Changing a minibinder against bacterial holo-[acyl-carrier-protein] synthase

The starting design was a 94-residue, three-helix minibinder that lay across both helices and strands of bacterial holo-[acyl-carrier-protein] synthase. None of these binders was made or assayed, so every structure and binding effect here is a prediction.

Target sequence: MVGVDLVEVGRIRDVASRFGDRFLKRVFTRRELEYCTGRRDPYPHLAARWAAKEAFVKALGAGFGRGIKWKDVELLPGGDRPYLVLSGRASELLGEGRAEVSISHTDSYAVAVVVIFPR

Starting binder: DDDDDDDLLAPLAAPLDAALEAFAAIPPDGDDTEEDLKAISAFMTAHDKHLGPLLLKLKKKLKKQLKEKGDKSPAVRRMAKKVEIAYDFYKKQQ

Folding the sequences together gives this model.
């Protein structure tokens, strides 16, 4: 199963500017915020994480409906590539499956593709 | 064509405003609630409605940008490839 998402970096910047920690701490984990705010421009990285969360939920076919929280889907920096860490309801619904993610971003856009492999 | 960013923002303006107003109504220190999830889900539904047109417009914009710059922009090349893959998957799921 595959999920895809495209996010405008400027839209994430606008939301973060207007709502601050209400938005940031509701959507992103502490580790995600520490990584992204450590970048010279955090917004392409925040947009990529938003896109990855949305793409995962789409790939799972469940939505952010009852039980899945934004923070249950975490995109962390890896060696060569970022990777997903799943918790809570997201982990329960994935079960024994594996989720792989691929992202790309520019100053203007972030795109994510998530593929879920059954066990 | 030259106003692609304006076009991309226009279809999402009203759904985003609705989601942001729902966010603003929720206490800053509260956990996610059904209201939070409902507001975000409404935004995602509106965003999904426009995702295909957005991916297609961006695919075209990136191809034009690469033609004008040649192969000097590795980030743009990676983005263009990923957008093409994402658009192909989106179409298969429609």
């Amino acid at each position: 199963m595959v999920g895809v998402d495209l996010v405008e970096v400027g839209r994430i910047r606008d939301v973060a500017s207007r709502f601050g920690d209400r938005f940031l701490k509701r959507v992103f984990t502490r580790r995600e915020l520490e990584y992204c705010t450590g970048r010279r421009d955090p917004y392409p990285h925040l947009a990529a994480r938003w896109a990855a969360k949305e793409a995962f939920v789409k790939a799972l076919g469940a939505g952010f409906g009852r039980g899945i929280k934004w923070k249950d889907v975490e995109l962390l920096p890896g060696g060569d590539r970022p990777y997903l860490v799943l918790s809570g309801r997201a982990s329960e619904l994935l079960g024994e499956g594996r989720a792989e993610v691929s992202i790309s971003h520019t100053d203007s856009y972030a795109v994510a593709v998530v593929v879920i492999f059954p066990r | 064509d030259d106003d692609d960013d304006d076009d991309l923002l226009a279809p999402l303006a009203a759904p985003l405003d609705a989601a942001l107003e729902a966010f603003a109504a929720i206490p800053p220190d509260g956990d996610d609630t059904e209201e939070d999830l409902k507001a975000i889900s409404a935004f995602m539904t509106a965003h999904d409605k426009h995702l295909g047109p957005l991916l297609l417009k961006l695919k075209k914009k990136l191809k034009k940008q690469l033609k004008e710059k040649g192969d000097k922009s590795p980030a743009v090349r990676r983005m263009a490839k990923k957008v093409e893959i994402a658009y192909d998957f989106y179409k298969k799921q429609q």

The binder's first helix and following loop ran along the target's helical residues Arg11, Val15, Phe19, Arg22 and Arg26. Its second helix reached from the target's Trp50 and Trp70 to the strand carrying Asp5 and Leu6. Its third covered more of the target's strands, including Val2, Val4, Ser102, Ser104 and Val111. Each mutant was built on, and compared with, the best design so far, called the template.

Changing binder Leu16 to Phe gave higher predicted affinity. In the first helix, leucine had rested against the target's Arg11; phenylalanine kept that contact and also reached Trp50. The larger ring probably filled hydrophobic space beside the tryptophan, and this mutant became the template.

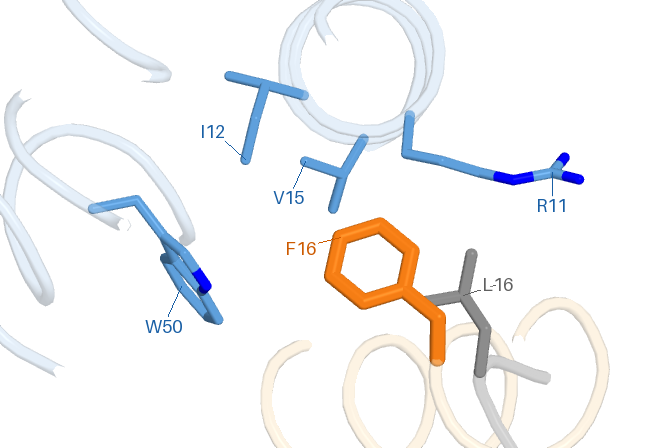
Binder Leu16 to Phe, with the old side chain gray, the new one orange, and target Arg11, Ile12, Val15 and Trp50 blue. These views use one predicted model apiece and draw its polar contacts as dashes; a bond that most other predictions lack is treated as absent in the text.

Leu20 to Tyr, Ala24 to Thr, Phe89 to Trp and Gln93 to Met together put the binder far behind in the prediction. The original first-helix pair had touched the target's Val15, Phe19 and Arg22, while the third-helix pair gathered around its Val2. The mutant could not be placed reliably, so crowding by larger side chains was only a possible cause.

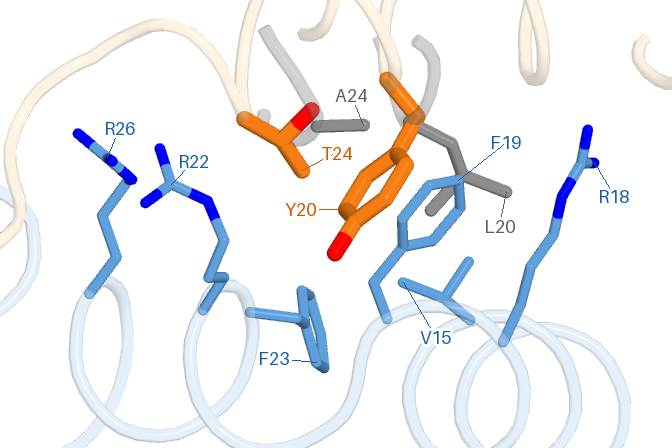
Binder Leu20 to Tyr and Ala24 to Thr, near target Val15, Phe19 and Arg22.

With binder Leu20 to Ile and Ala86 to Gln, predicted affinity was much lower. Leu20 had leaned on the target's Val15 and Ala86 on its Val4, and no trustworthy arrangement emerged afterwards. A long polar glutamine may have suited the valine surface poorly, although the isoleucine could also have contributed.

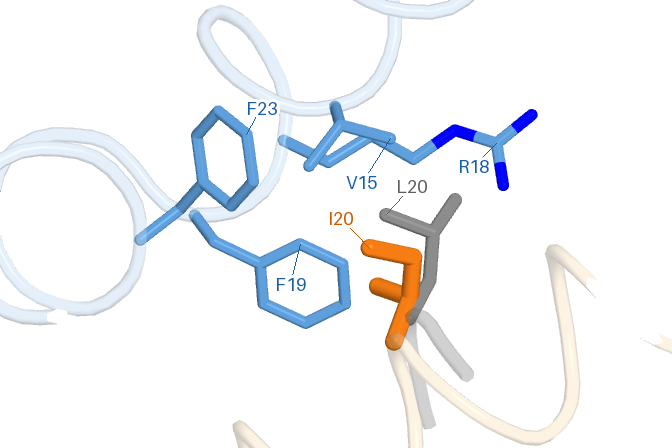
Binder Leu20 to Ile, beside target Val15, Arg18, Phe19 and Phe23.

Binder Lys82 to Arg, on its own, came out far behind in the prediction. From the third helix, lysine had hydrogen-bonded to the target's Ser102 and lain against Ser104 and Val111. Arginine preserved the charge yet left the binding position uncertain, suggesting that its broad, flat end fitted these strands less well than lysine's compact amine.

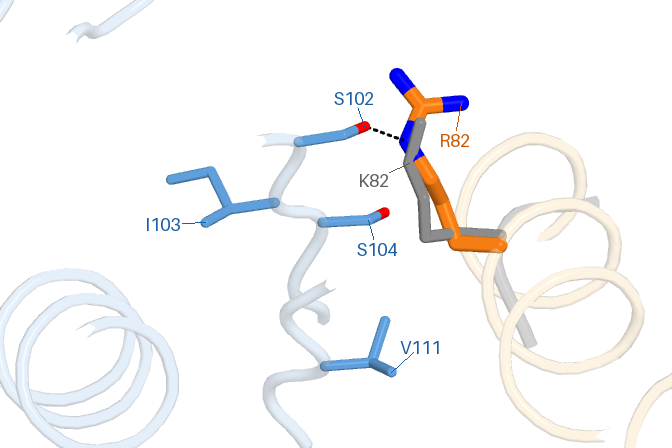
Binder Lys82 to Arg, with target Ser102, Ile103, Ser104 and Val111.

The next mutant combined Asp7 to Tyr, Ala25 to Asn, Ile26 to Glu and Asp48 to Trp, and its predicted affinity was far lower. Binder Asp7 and Ala25 had contributed little contact, whereas Ile26 had rested on the target's Arg26 and Asp48 had formed a salt bridge with its Lys58. Without a dependable model of the complex, the loss could not be traced to one change.

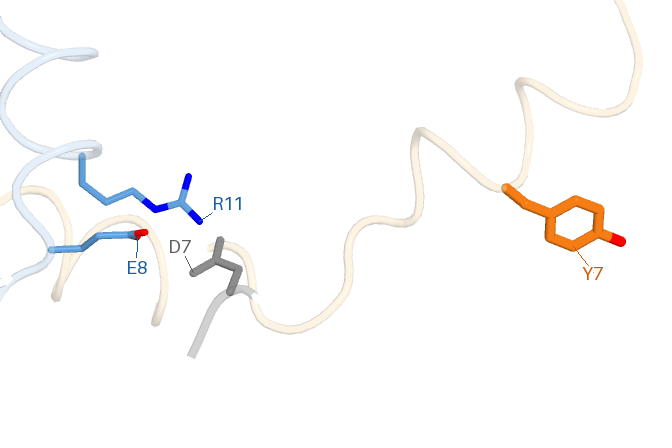
Binder Asp7 to Tyr, laid onto the template's pose near target Glu8 and Arg11.

Leu37 to Asn with Asp48 to Gln, both in the binder's second helix, left predicted affinity about the same. Asn37 settled against the target's Gly65, which leucine had only grazed, and Gln48 replaced the salt bridge to target Lys58 with a hydrogen bond. A neutral partner for that lysine seemed tolerable in this pairing, but the template was retained.

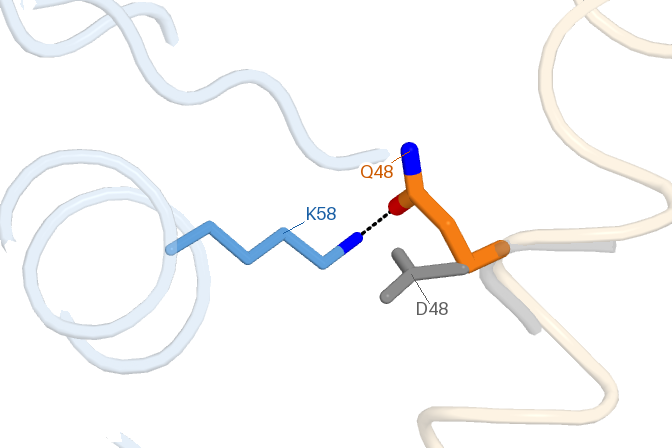
Binder Asp48 to Gln, next to target Lys58.

A mutant carrying Ala24 to Asn and Phe89 to Tyr fell far behind in the prediction. Binder Ala24 had sat against the target's Phe19, with a backbone hydrogen bond to Arg22, and binder Phe89 had covered the target's Val2 and Val113. Both changes brought polar groups to hydrophobic contacts, but there was no convincing placement to show which mattered.

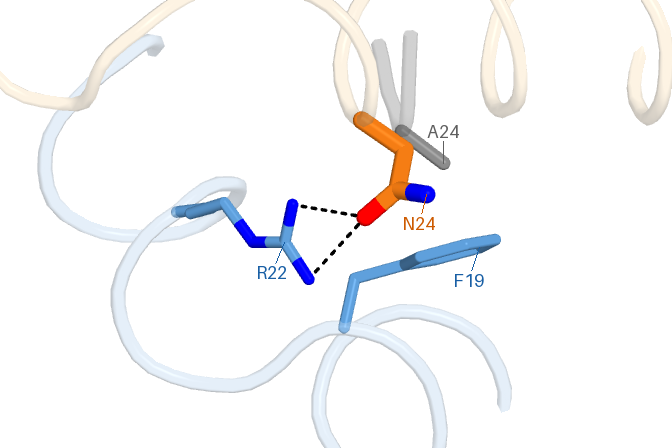
Binder Ala24 to Asn, beside target Phe19 and Arg22.

Binder Asp31 to Glu plus Leu58 to Val came out ahead in the prediction and was carried forward. In the loop, Glu31 gave up a faint contact with target Arg26, while Val58 kept leucine's partners, target Leu6 and Tyr109. Elsewhere, binder Lys82 gained contact with target Ile103, and binder Gly30 lost a backbone hydrogen bond to target Arg26. These shifts did not clearly explain the gain.

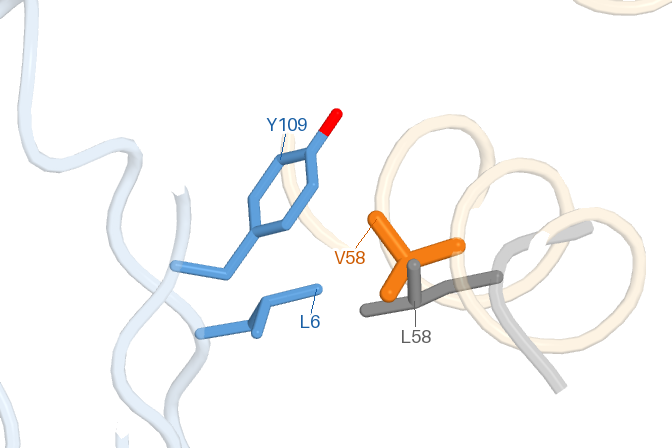
Binder Leu58 to Val, with target Leu6 and Tyr109.

Predicted affinity was much lower after binder Leu51 to Val and Ala86 to Lys. Leu51 had lain over the target's Asp5 and Leu6, and Ala86 against its Val4; the mutant found no reliable position. As with glutamine earlier, a long polar residue at 86 accompanied a large loss, hinting at limited room, though neither was tried alone.

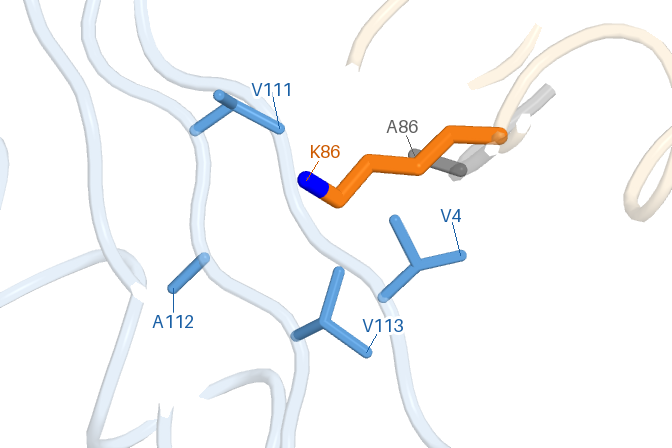
Binder Ala86 to Lys, near target Val4, Val111, Ala112 and Val113.

Changing Pro28 to Asn and Ile40 to Leu left the binder behind in the prediction. Position 28 still met the target's Arg22, and position 40 its Phe64 and Trp70, so the contacts offered no explanation. A floppier loop without proline, or a poorer fit of leucine's branching, might have been responsible.

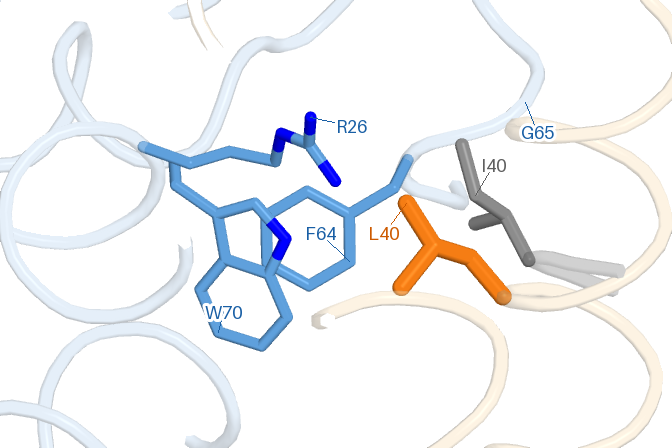
Binder Ile40 to Leu, among target Arg26, Phe64, Gly65 and Trp70.

Binder Phe89 to Tyr, now alone, came out level in the prediction and was not kept. Either ring rested on the target's Val2, although binder Ile40 lost touch with target Trp70. This pointed to Ala24 to Asn as the likelier problem in the earlier pair, with the caveat that the template had since changed.

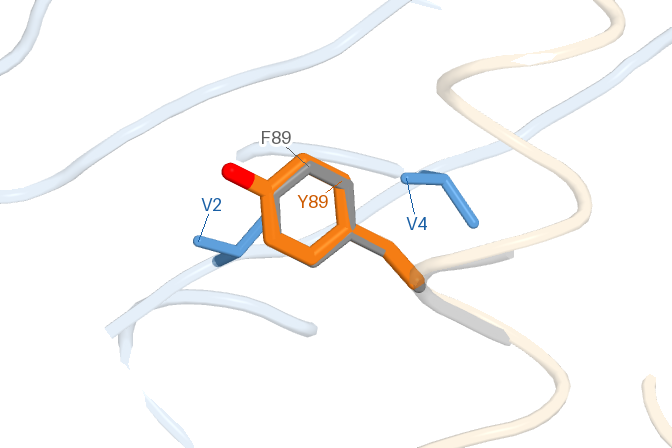
Binder Phe89 to Tyr, beside target Val2 and Val4.

Phe43 to Ile in the binder's second helix made little difference to predicted affinity. The side chain exchanged the target's Trp50 for its Val15 and Phe23. Other contacts appeared, including binder Phe23 against target Phe19, but binder Asp17 and Glu21 lost their salt bridges to target Arg11 and Arg18. Gains and losses may have cancelled, and the template stayed.

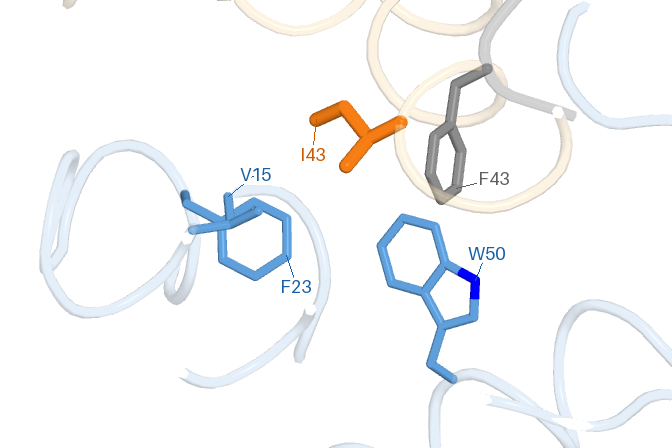
Binder Phe43 to Ile, with the old binder laid onto the new pose near target Val15, Phe23 and Trp50.

Pairing binder Met44 to Ala with Phe89 to Ile produced higher predicted affinity and a new template. Ile89 reached the target's Val4 as well as Val2, plausibly because a branched aliphatic side chain nested well among valines. Ala44 gave up methionine's contacts with target Glu54 and Phe64, and binder Asp48 lost its bridge to target Lys58. Either change could have supplied the benefit.

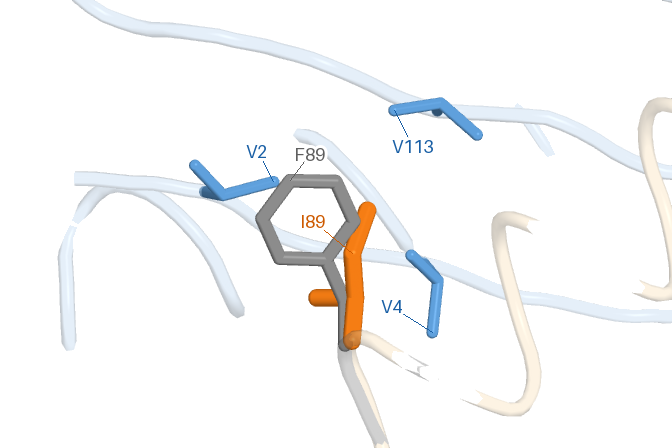
Binder Phe89 to Ile, with target Val2, Val4 and Val113.

Leu20 to Val, Phe43 to Met, Val76 to Thr and Met79 to Leu moved the binder ahead in the prediction, and all were kept. Position 20 switched from the target's Arg11, Val15 and Trp50 to its Phe19, while position 43 moved from Trp50 to Val15. Binder Phe16 and Phe23 also picked up target Val15 and Phe19, respectively. Thr76, like valine, only brushed target Thr106, and Leu79 held the target's Ser104, Thr106, Tyr109 and Val111 while releasing His105 and Ala110. Repacking around the target helix may have helped, but no change was isolated.

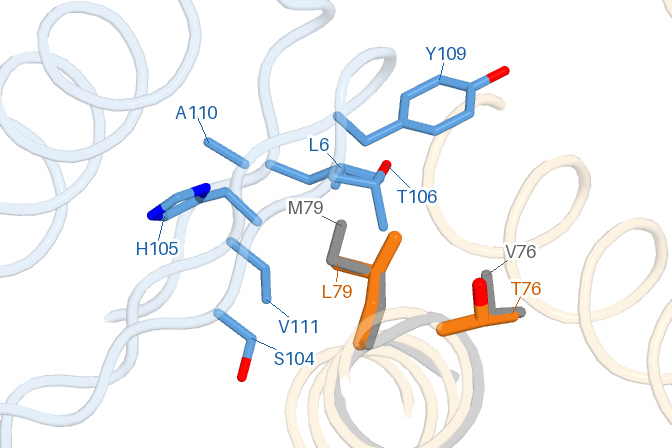
Binder Met79 to Leu and Val76 to Thr, near target Ser104, Thr106, Tyr109 and Val111.

For binder Ile26 to Trp with His47 to Lys, predicted affinity was lower. Trp26 kept the backbone hydrogen bond to target Arg22. Lys47 retained histidine's contacts with the target's Leu6 backbone and Val7, and replaced a hydrogen bond to Asp5 with salt bridges to Asp5 and Glu54. Burying a charge may have cost more than those bridges returned, or tryptophan may have strained the loop.

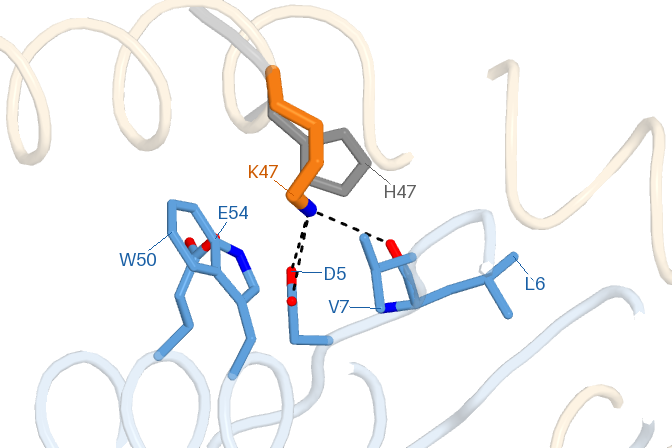
Binder His47 to Lys, among target Asp5, Leu6, Val7, Trp50 and Glu54.

The combination of Ala24 to Asp, Asp36 to Glu, Val58 to Tyr and Leu79 to Gln came out behind in the prediction. Binder Asp24 gained a salt bridge to target Arg18, and Glu36 preserved those to target Arg22 and Arg26. Tyr58 and Gln79 hydrogen-bonded to the target's Glu8 and Ser104, respectively, but position 79 lost target Val111. The added polar contacts perhaps failed to repay lost hydrophobic packing.

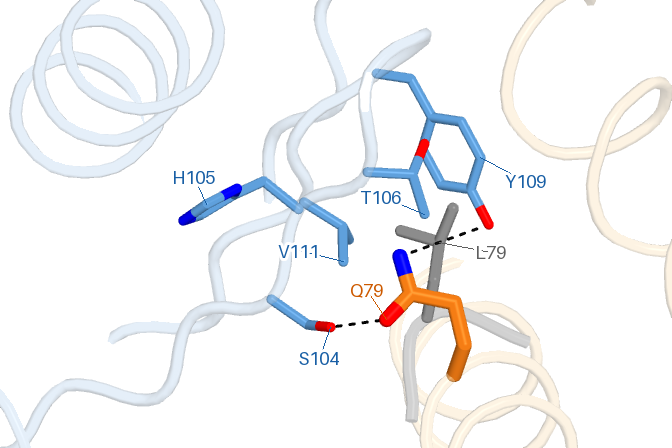
Binder Leu79 to Gln, with target Ser104, Thr106, Tyr109 and Val111.

Binder Ala24 to Leu alone gave far lower predicted affinity. Alanine had touched the target's Phe19; leucine also pressed against its Arg22, Phe23 and Arg26. The binder shifted, and its own Phe23 came away from target Phe19 and Arg22. The extra bulk apparently acted as a wedge, consistent with the losses whenever position 24 had been enlarged.

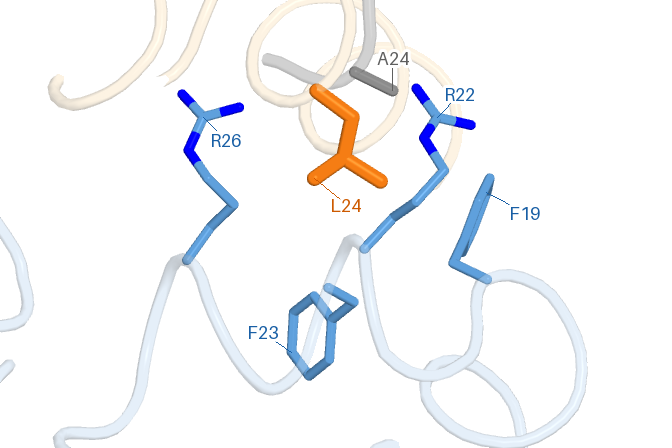
Binder Ala24 to Leu, with the old binder laid onto the new pose near target Phe19, Arg22, Phe23 and Arg26.

With Ala24 to Phe, Arg78 to Tyr, Leu79 to Met and Lys82 to Glu, the binder landed far behind in the prediction. Phe24 extended beyond target Phe19 to Phe23, Arg26 and Val27, while the binder's Val20 and Phe23 lost target Phe19. Position 78 still skimmed target Ser104, and Met79 regained its earlier contacts. Glu82 kept the hydrogen bond to target Ser102 but lost Ile103. Given the single changes, positions 24 and 82 were the likeliest causes.

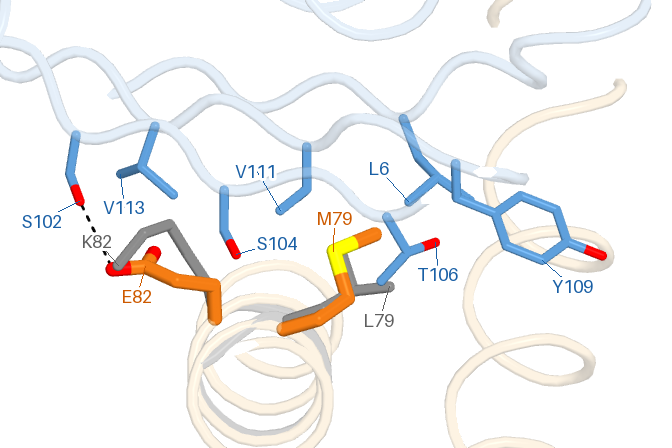
Binder Leu79 to Met and Lys82 to Glu, near target Ser102, Ser104, Tyr109 and Val111.

Binder Ile26 to Leu and Leu51 to Gln left predicted affinity essentially unchanged, so neither was adopted. Leu26 maintained the backbone hydrogen bond to target Arg22. Gln51 stayed against target Asp5 and traded packing on Leu6 for a hydrogen bond to its backbone, possibly an even exchange.

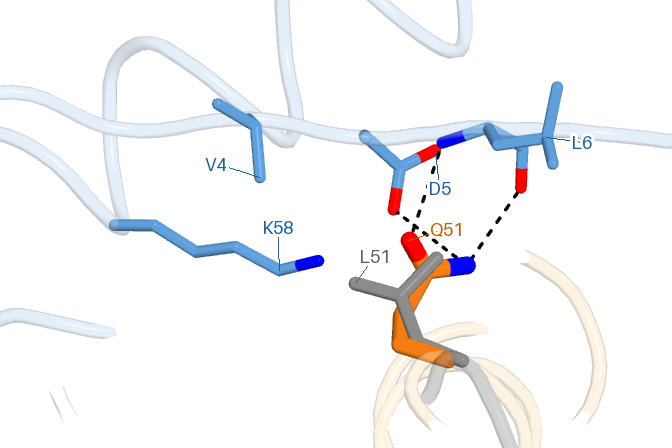
Binder Leu51 to Gln, beside target Val4, Asp5, Leu6 and Lys58.

The best design overall carried Leu16 to Phe, Leu20 to Val, Asp31 to Glu, Phe43 to Met, Met44 to Ala, Leu58 to Val, Val76 to Thr, Met79 to Leu and Phe89 to Ile. It came out far ahead of the start in the prediction, with a confidently modelled interface. In that model, binder Ala44 lay against target Trp50, Glu54 and Trp70, and binder Asp48 again bridged to target Lys58.

Final binder: DDDDDDDLLAPLAAPFDAAVEAFAAIPPDGEDTEEDLKAISAMATAHDKHLGPLLLKVKKKLKKQLKEKGDKSPATRRLAKKVEIAYDIYKKQQ

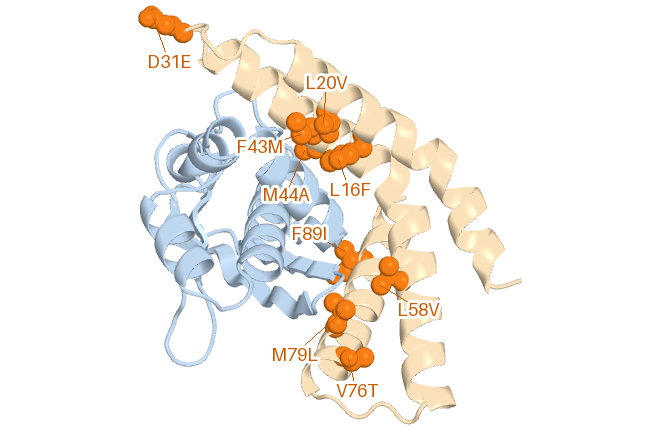
The final complex, with the target pale blue, the binder pale orange, and side chains that differ from the start as orange spheres.

On the target's helices, the predictions favored hydrophobic cover from the binder: aromatic Phe16, the clearest individual gain, with Val20, Phe23 and Met43 around target Val15 and Phe19, and Ile40 and Ala44 by the tryptophans. Acidic binder residues at 17, 21 and 36 paired with the surrounding target arginines. On the strands, the favored binder had aliphatic side chains at 58, 79 and 89, although these arrived in combinations. Its His47 hydrogen-bonded to target Asp5 and the Leu6 backbone, and its Lys82 to target Ser102.

The predictions argued for keeping alanine at binder position 24 and lysine at 82 and, less certainly, for avoiding long polar residues at 86. Positions 43, 48 and 89 allowed some variety. Extra bulk or new salt bridges did not by themselves bring higher predicted affinity, and a snug fit that left neighbouring contacts in place appeared to matter more.